# Recognition of a Loop Tryptophan and Its Neighboring Helical Surface by a Nanobody

A tryptophan in a loop is the most distinctive residue of this site on the UPF0102 protein F4X65_08335, from Chloroflexota. Beside it lies a helical surface bearing arginines, small aliphatic residues and polar side chains. The binder is a nanobody of 117 residues, numbered sequentially along the chain.

Target: MAKSRVQLGKRGEDLAAGFLRSAGCDILTANYRCPWGEIDLVARDGEELAFVEVRTRRSVAYGSPQESITRRKAGNLVATAQHFLQNHEPFEVDLANACKVSNEIQWRIDLVSICLTKGSGSPQIDHIKYAVQS

Starting nanobody: QVQLQESGGGLVEAGGSLRLSCLGSGLISNIIVMGWFRQAPGKEREFVASIFVSDDGTNYADSVKGRFTISRDNAKNTVYLQMSSLKPEDTAVYYCAGLRRTYGDVWGQGTQVTVSS

In silico complex, binder last:
């Protein structure tokens, strides 16, 4: 059903945001869209800006391979991240204060993979930093 | 001051082919991604294809994958959209766009593509 896929994605994004916050990140925005693509979460991780792709799935059989970002998706994410950086007028509070004051904002693209477990089990969350080499 | 100029639009029968060109002029070295977008009557503008200047990496909307090919000729400052197996649903104004490192996106004026059944 279309509703269940939307709710699964929304739950996954909420879990990813919570996970990132507990790891010390600040969530700056969610669901950033531009003509070139979209990014699920934009977060500050210390002195870096993290552009985060979130993937959520139900439990899988033992031994499932770790997910990666395809070259096509990577291109969309890079273009969208660059659009954010060029079109983000720094709120002095949000971006300029959250990132280094240097002439270049340090940034990366991460993957947060969430596998929801059946029953009462806790979700399995994997955070892969620098999931796209730019 | 960057300018993009599309050409190559026109009327074509379903199943046919057409190649669009986008000529860039001015300070084009700041462009990091070139792309094609389209807008059909009564619809929002939608992404069609893009190509990264750094490595020629390409991306396509699902609706055109396998039928359209984006490419560029660096020496001529030109980006192409080769369209094949055209369908009436491909009828739209096609826009060339550049994502710049600074100064915001740059857009062409558009070229009409009409696919008759």
């Amino acid at each position: 059903m279309a509703k269940s896929r939307v709710q699964l994605g929304k739950r996954g994004e909420d879990l990813a945001a919570g996970f990132l916050r507990s790891a010390g990140c600040d969530i700056l925005t969610a669901n950033y869209r531009c003509p070139w693509g979209e990014i699920d979460l934009v977060a500050r991780d210390g002195e870096e800006l993290a552009f985060v792709e979130v993937r959520t799935r139900r439990s899988v059989a033992y031994g499932s391979p770790q997910e990666s970002i395809t070259r096509r998706k990577a291109g969309n994410l890079v273009a969208t991240a660059q659009h954010f950086l060029q079109n983000h007028e720094p709120f002095e509070v949000d971006l300029a204060n959250a990132c280094k004051v240097s002439n270049e904002i340090q940034w990366r693209i991460d993957l947060v993979s969430i596998c929801l477990t059946k029953g009462s089990g806790s979700p399995q969350i994997d955070h892969i930093k620098y999931a796209v080499q730019s | 001051q960057v300018q993009l100029q599309e050409s190559g639009g026109g009327l074509v029968e379903a199943g046919g082919s057409l190649r669009l060109s986008c000529l860039g002029s001015g300070l084009i070295s700041n462009i990091i991604v070139m792309g094609w977008f389209r807008q059909a009557p009564g619809k929002e503008r939608e992404f069609v294809a893009s190509i990264f200047v750094s490595d020629d990496g390409t991306n396509y909307a699902d609706s055109v994958k396998g039928r359209f090919t984006i490419s560029r000729d660096n020496a001529k400052n030109t980006v192409y959209l080769q369209m094949s197996s055209l369908k009436p649903e491909d009828t739209a104004v096609y826009y060339c766009a550049g994502l710049r490192r600074t100064y915001g996106d740059v857009w062409g004026q558009g070229t009409q593509v009409t696919v008759s059944s």

All structures and effects described here come from computational prediction, and real binding may differ.

At the outset, the binder's Val33, Phe37, Ala97, Leu99 and Asp105 surround the target's Trp36, while Phe37 and Trp107 rest against the target's Pro35. Each variant is compared with its parent, the best design up to that point.

## CDR3 and CDR2 across the site

The first variant changes Ala97 to Gly and Gly104 to Arg, both in CDR3. Of the two designs, the parent is the better predicted binder. Ala97 lies against the target's Trp36, whereas Gly104 has no steady partner, and the variant cannot be placed reliably. The lost methyl group or the added bulk could be responsible.

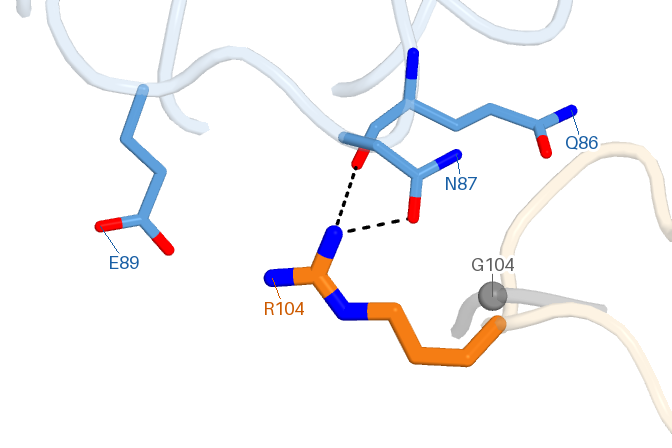
Gly104 to Arg near the target's Gln86, Asn87 and Glu89, with the old residue gray, the new one orange and the target's residues blue. Only one of the repeated predictions is pictured each time, with dashes for its possible hydrogen bonds; only those that persist from model to model count as bonds in the text.

Should Gly57 in CDR2 change to Tyr and Arg100 in CDR3 to Gly, recognition is predicted to improve greatly. Gly57 only grazes the target's Arg71, but tyrosine lies against Arg71 and Arg72 and hydrogen-bonds to the Arg72 backbone. Aromatic rings suit the long chains and flat cationic ends of arginines. Position 100 brushes the target's Gln86 before and after.

Elsewhere, the binder's Asp105 trades its packing on Trp36 for an added hydrogen bond to the target's His83. The binder's Phe52 leaves Val78, and its Asp62 loses a salt bridge to Arg72. Credit cannot be divided between the substitutions, and both pass into the new parent.

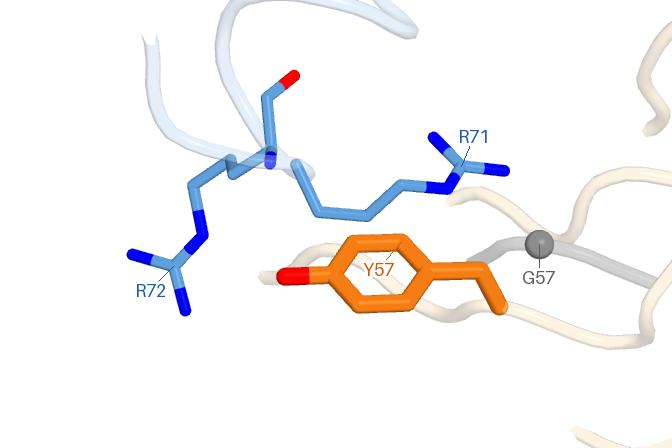
Gly57 to Tyr beside the target's Arg71 and Arg72.

When it comes to Tyr57 to Gln together with Leu99 to Val, predicted binding gets much worse. In the parent, Tyr57 covers the arginine pair and Leu99 in CDR3 spans the target's Trp36, Ala79 and His83. The variant has no dependable pose. Glutamine lacks the ring and valine has less reach, so either may be at fault.

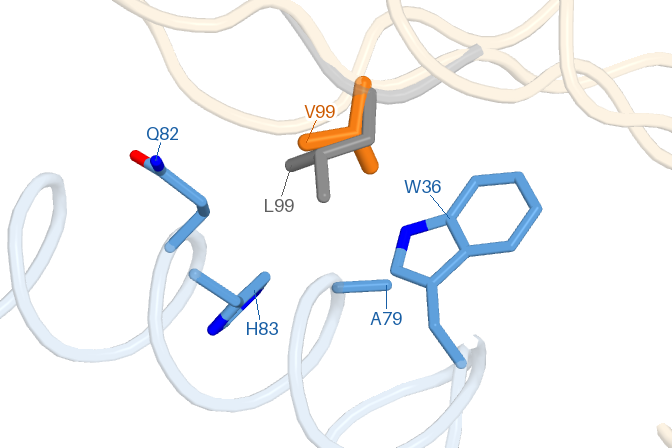
Leu99 to Val, laid onto the parent's pose, with the target's Trp36, Ala79, Gln82 and His83.

## CDR3 between Trp36 and Gln86

The Gly104 to Asn variant loses much of its predicted affinity. Gly104 makes only glancing contact with the target's Gln86, which hardly explains why no convincing complex emerges. The loop may need a backbone conformation that glycine adopts most easily.

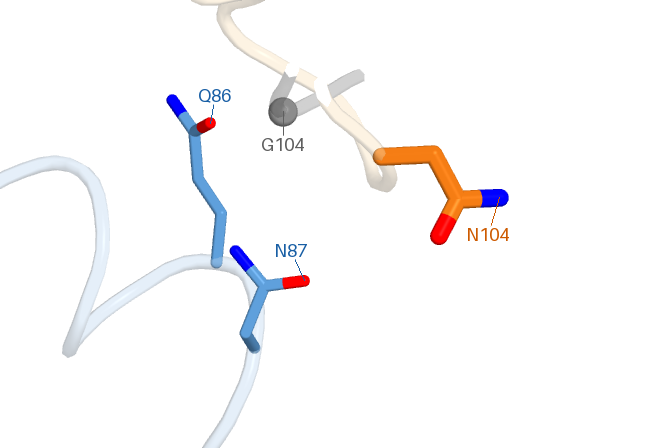
Gly104 to Asn near the target's Gln86 and Asn87.

Next to the parent, the Asp105 to Tyr variant is expected to bind far worse. The aspartate hydrogen-bonds to the target's Trp36 and His83, and with tyrosine the binding mode becomes uncertain. A compact carboxylate can accept bonds from both rings' NH groups, an arrangement a bulky phenol probably cannot reproduce.

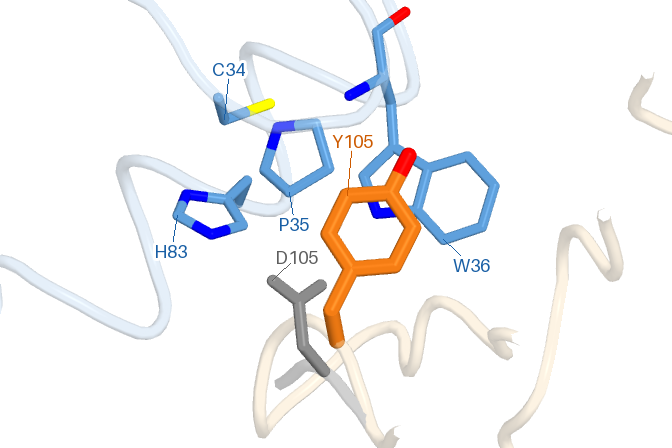
Asp105 to Tyr, laid onto the parent's pose, with the target's Cys34, Pro35, Trp36 and His83.

Between the parent and a Tyr103 to Leu variant, the prediction strongly favors the parent. Tyr103 scarcely meets the target's Gln86, yet the variant finds no reliable placement. The contacts leave this unexplained, although the ring may support the shape of CDR3.

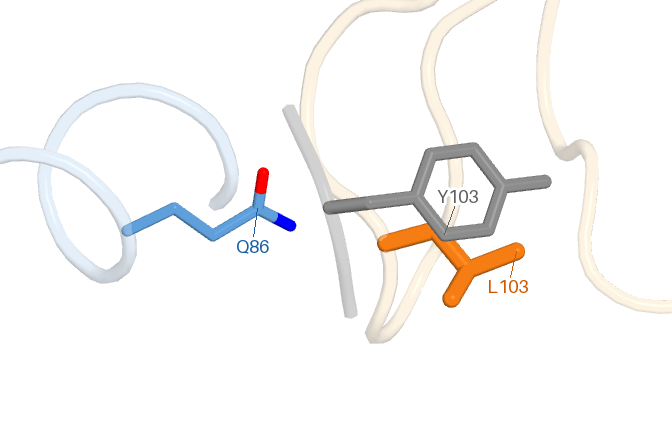
Tyr103 to Leu near the target's Gln86.

If Gly35 in CDR1 changes to Tyr and Asp105 to Trp, modelled recognition deteriorates sharply. Gly35 sits at the fringe of the target's Trp36, and Asp105 bonds to that residue and His83. No credible pose results. The two rings may crowd the tryptophan, and losing the carboxylate could suffice by itself.

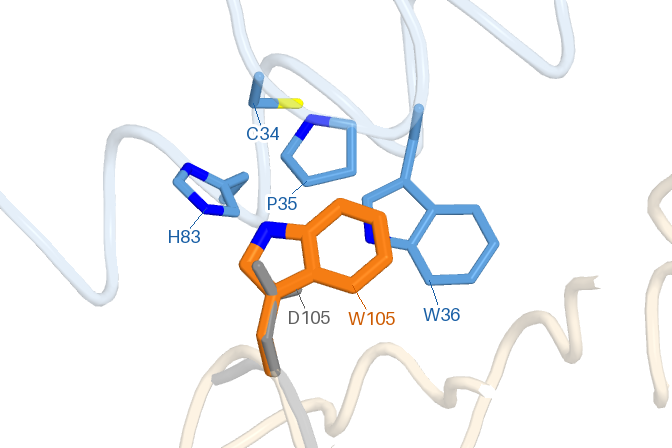
Asp105 to Trp, laid onto the parent's pose, with the target's Cys34, Pro35, Trp36 and His83.

## The helical face around Gln82

With Arg101 to Leu in CDR3, predicted binding stays about where it was. Both residues hydrogen-bond to the target's Gln86 through their backbone, which may explain the tolerance. Leucine adds packing against the target's Gln82 without evident benefit, and the parent keeps arginine.

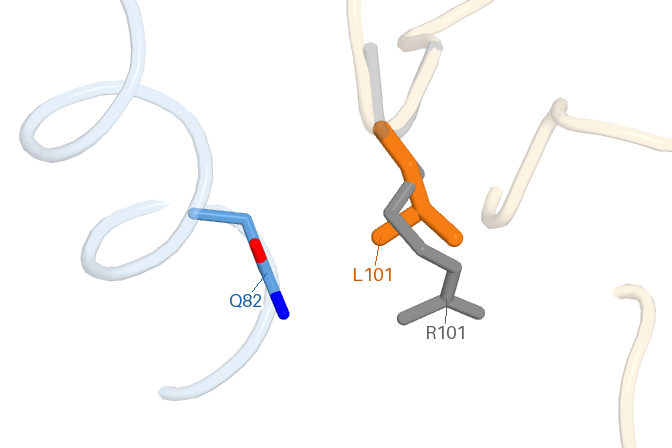
Arg101 to Leu beside the target's Gln82.

The Ile32 to Leu variant, altered in CDR1, gains predicted affinity. Isoleucine touches only the target's Gln82, while leucine also reaches Val78 and Ala79. The two are isomers, so the advantage probably lies in shape: branching farther from the backbone lets leucine cover this small hydrophobic patch. This variant becomes the parent.

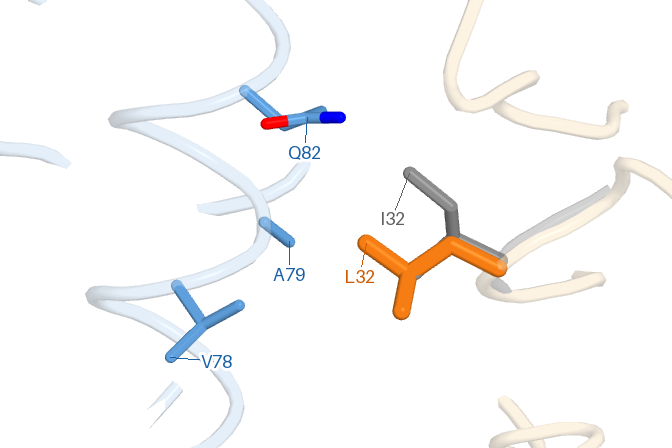
Ile32 to Leu against the target's Val78, Ala79 and Gln82.

## The arginine pair and the rim of Trp36

Compared with the parent, a variant combining Tyr57 to Phe and Ala97 to Thr is predicted to bind far worse, and its placement is doubtful. Phenylalanine retains a ring for the target's arginines but lacks the hydroxyl, a possible source of the bond to the Arg72 backbone. Threonine puts a branched, polar group where alanine meets Trp36. Their effects cannot be separated.

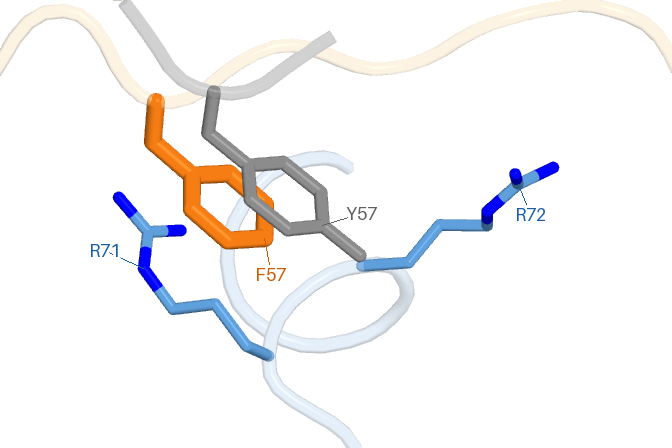
Tyr57 to Phe beside the target's Arg71 and Arg72.

For Ser50 to Trp in CDR2 together with Ala97 to Gln, the parent is by far the better modelled binder. Ser50 just reaches the target's Trp36, and Ala97 sits against it. The variant yields no trustworthy complex, plausibly because one or both larger side chains occupy space the target's indole needs.

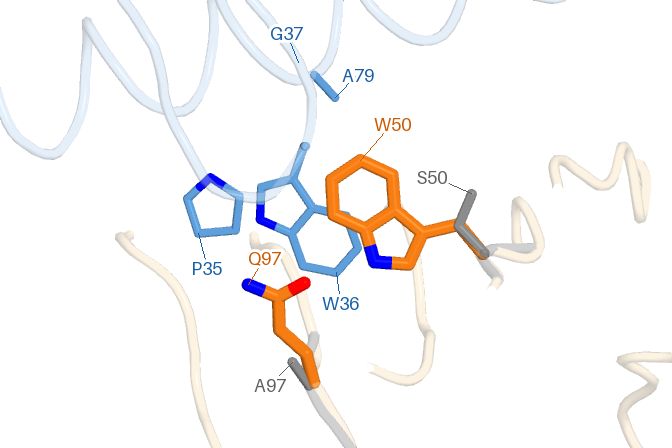
Ser50 to Trp and Ala97 to Gln, laid onto the parent's pose, with the target's Pro35, Trp36, Gly37 and Ala79.

Should Asn59 in CDR2 change to Asp, recognition is expected to improve. Asparagine already lies along the target's Arg72. Aspartate, nearly identical in shape, preserves that contact and adds a salt bridge, so charge complementarity is the likely cause. The substitution is carried forward.

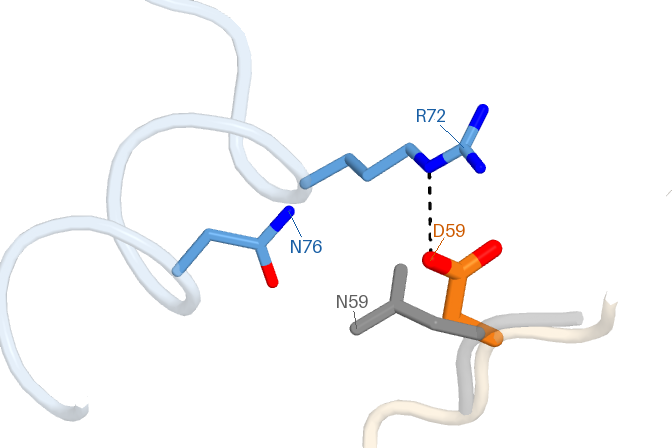
Asn59 to Asp with the target's Arg72 and Asn76.

In the case of Asp55 to His, also in CDR2, computed binding gets much worse. Asp55 forms a salt bridge with the target's Arg71, whereas histidine holds no lasting contact. This arginine too appears to need a negatively charged partner.

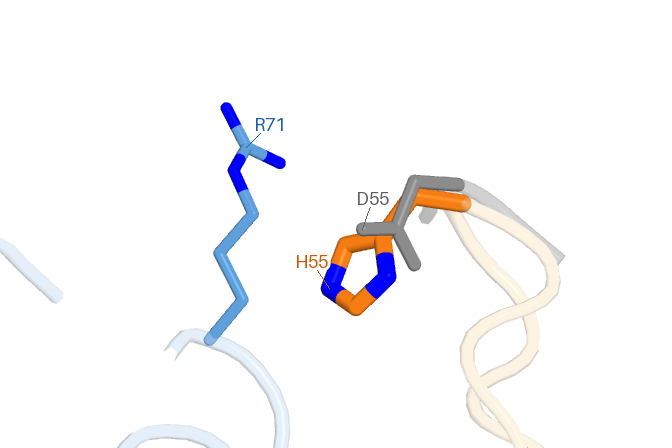
Asp55 to His near the target's Arg71.

## Polar contacts along the helical surface

The Asp105 to His variant suffers a large loss of predicted affinity and has no well-defined pose. Histidine can form hydrogen bonds, but seemingly cannot replace those from aspartate to the target's Trp36 and His83. As with tyrosine and tryptophan, the ring is larger and lacks the negative charge, and either difference may matter.

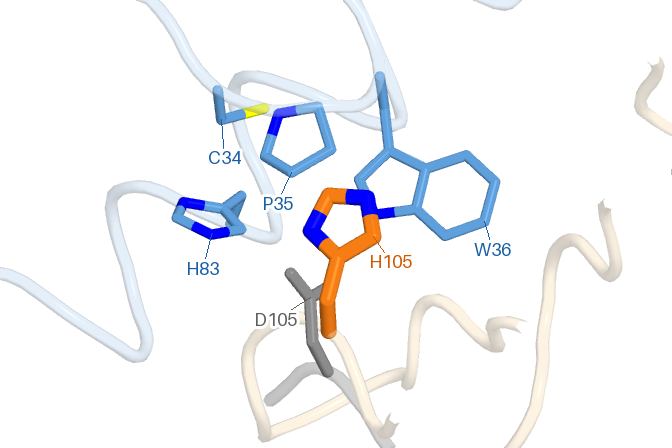
Asp105 to His, laid onto the parent's pose, with the target's Cys34, Pro35, Trp36 and His83.

Relative to the parent, a variant with Tyr57 to His and Asp59 to Gly is modelled to bind far worse. Tyrosine covers both target arginines, but histidine retains only Arg71. Glycine gives up the salt bridge and hardly reaches Arg72. The binder's Tyr60 gains a backbone hydrogen bond to Arg72, while its Leu32 slips off Val78. Uncovering Arg72 probably outweighs the new bond.

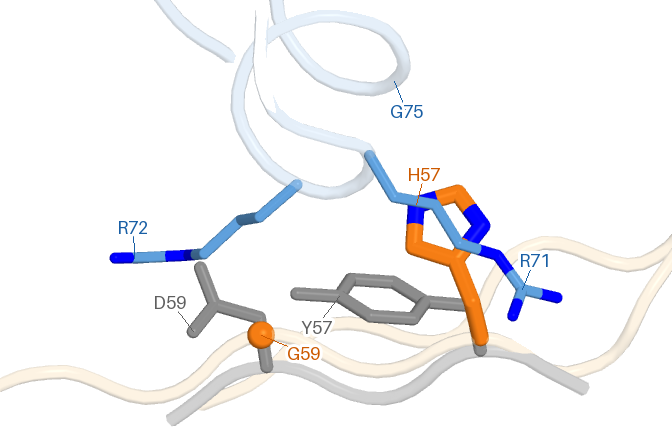
Tyr57 to His and Asp59 to Gly with the target's Arg71, Arg72 and Gly75.

Predictions for Tyr103 to Pro with Gly104 to Pro strongly favor the parent. There, Tyr103 skims the target's Gln86, and Gly104 now bonds to it through the backbone. The variant cannot be positioned with confidence. Proline restricts the backbone and lacks an amide hydrogen, so two in succession probably reshape CDR3.

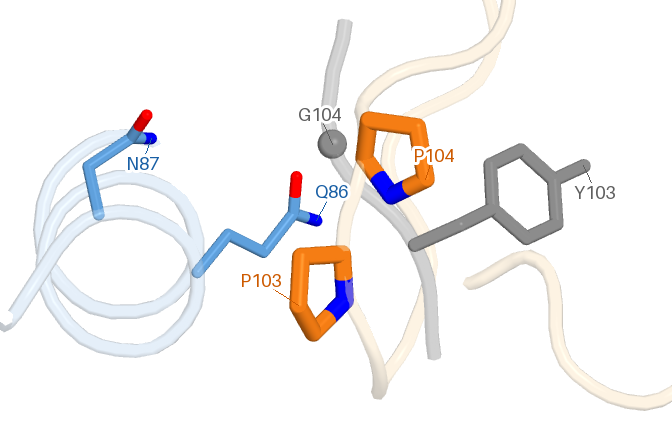
Tyr103 to Pro and Gly104 to Pro near the target's Gln86 and Asn87.

## The assembled interface

The best design carries Ile32 to Leu, Gly57 to Tyr, Asn59 to Asp and Arg100 to Gly. It is predicted to bind far better than the starting nanobody, with moderate confidence in the modelled interface.

Final nanobody: QVQLQESGGGLVEAGGSLRLSCLGSGLISNILVMGWFRQAPGKEREFVASIFVSDDYTDYADSVKGRFTISRDNAKNTVYLQMSSLKPEDTAVYYCAGLGRTYGDVWGQGTQVTVSS

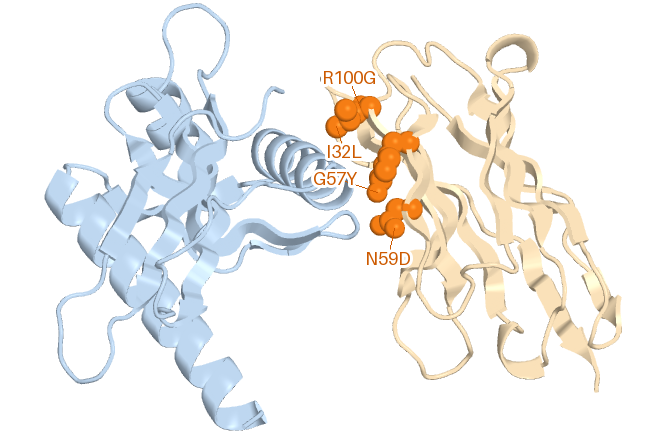
The whole final complex, with the target pale blue, the binder pale orange and the side chains that differ from the start as orange spheres.

Around the target's Pro35 and Trp36, the predictions favor a hydrophobic cradle formed by the binder's Val33, Phe37, Ala97, Leu99 and Trp107, with Asp105 hydrogen-bonding to Trp36 and His83. They disfavor rings at binder position 105. Enlarging positions 35, 50 and 97 or shortening position 99 also looks unpromising, although those changes occur only in combinations.

For the target's Arg71 and Arg72, the predictions favor an aspartate apiece, at binder positions 55 and 59, and a tyrosine at 57 lying against both. Leucine at binder position 32 suits the target's Val78, Ala79 and Gln82. The target's Gln86 is held through the binder's backbone at positions 100, 101 and 104. Here position 101 accepts arginine or leucine, but the predictions favor keeping Tyr103 and Gly104 and avoiding a pair of prolines in their place.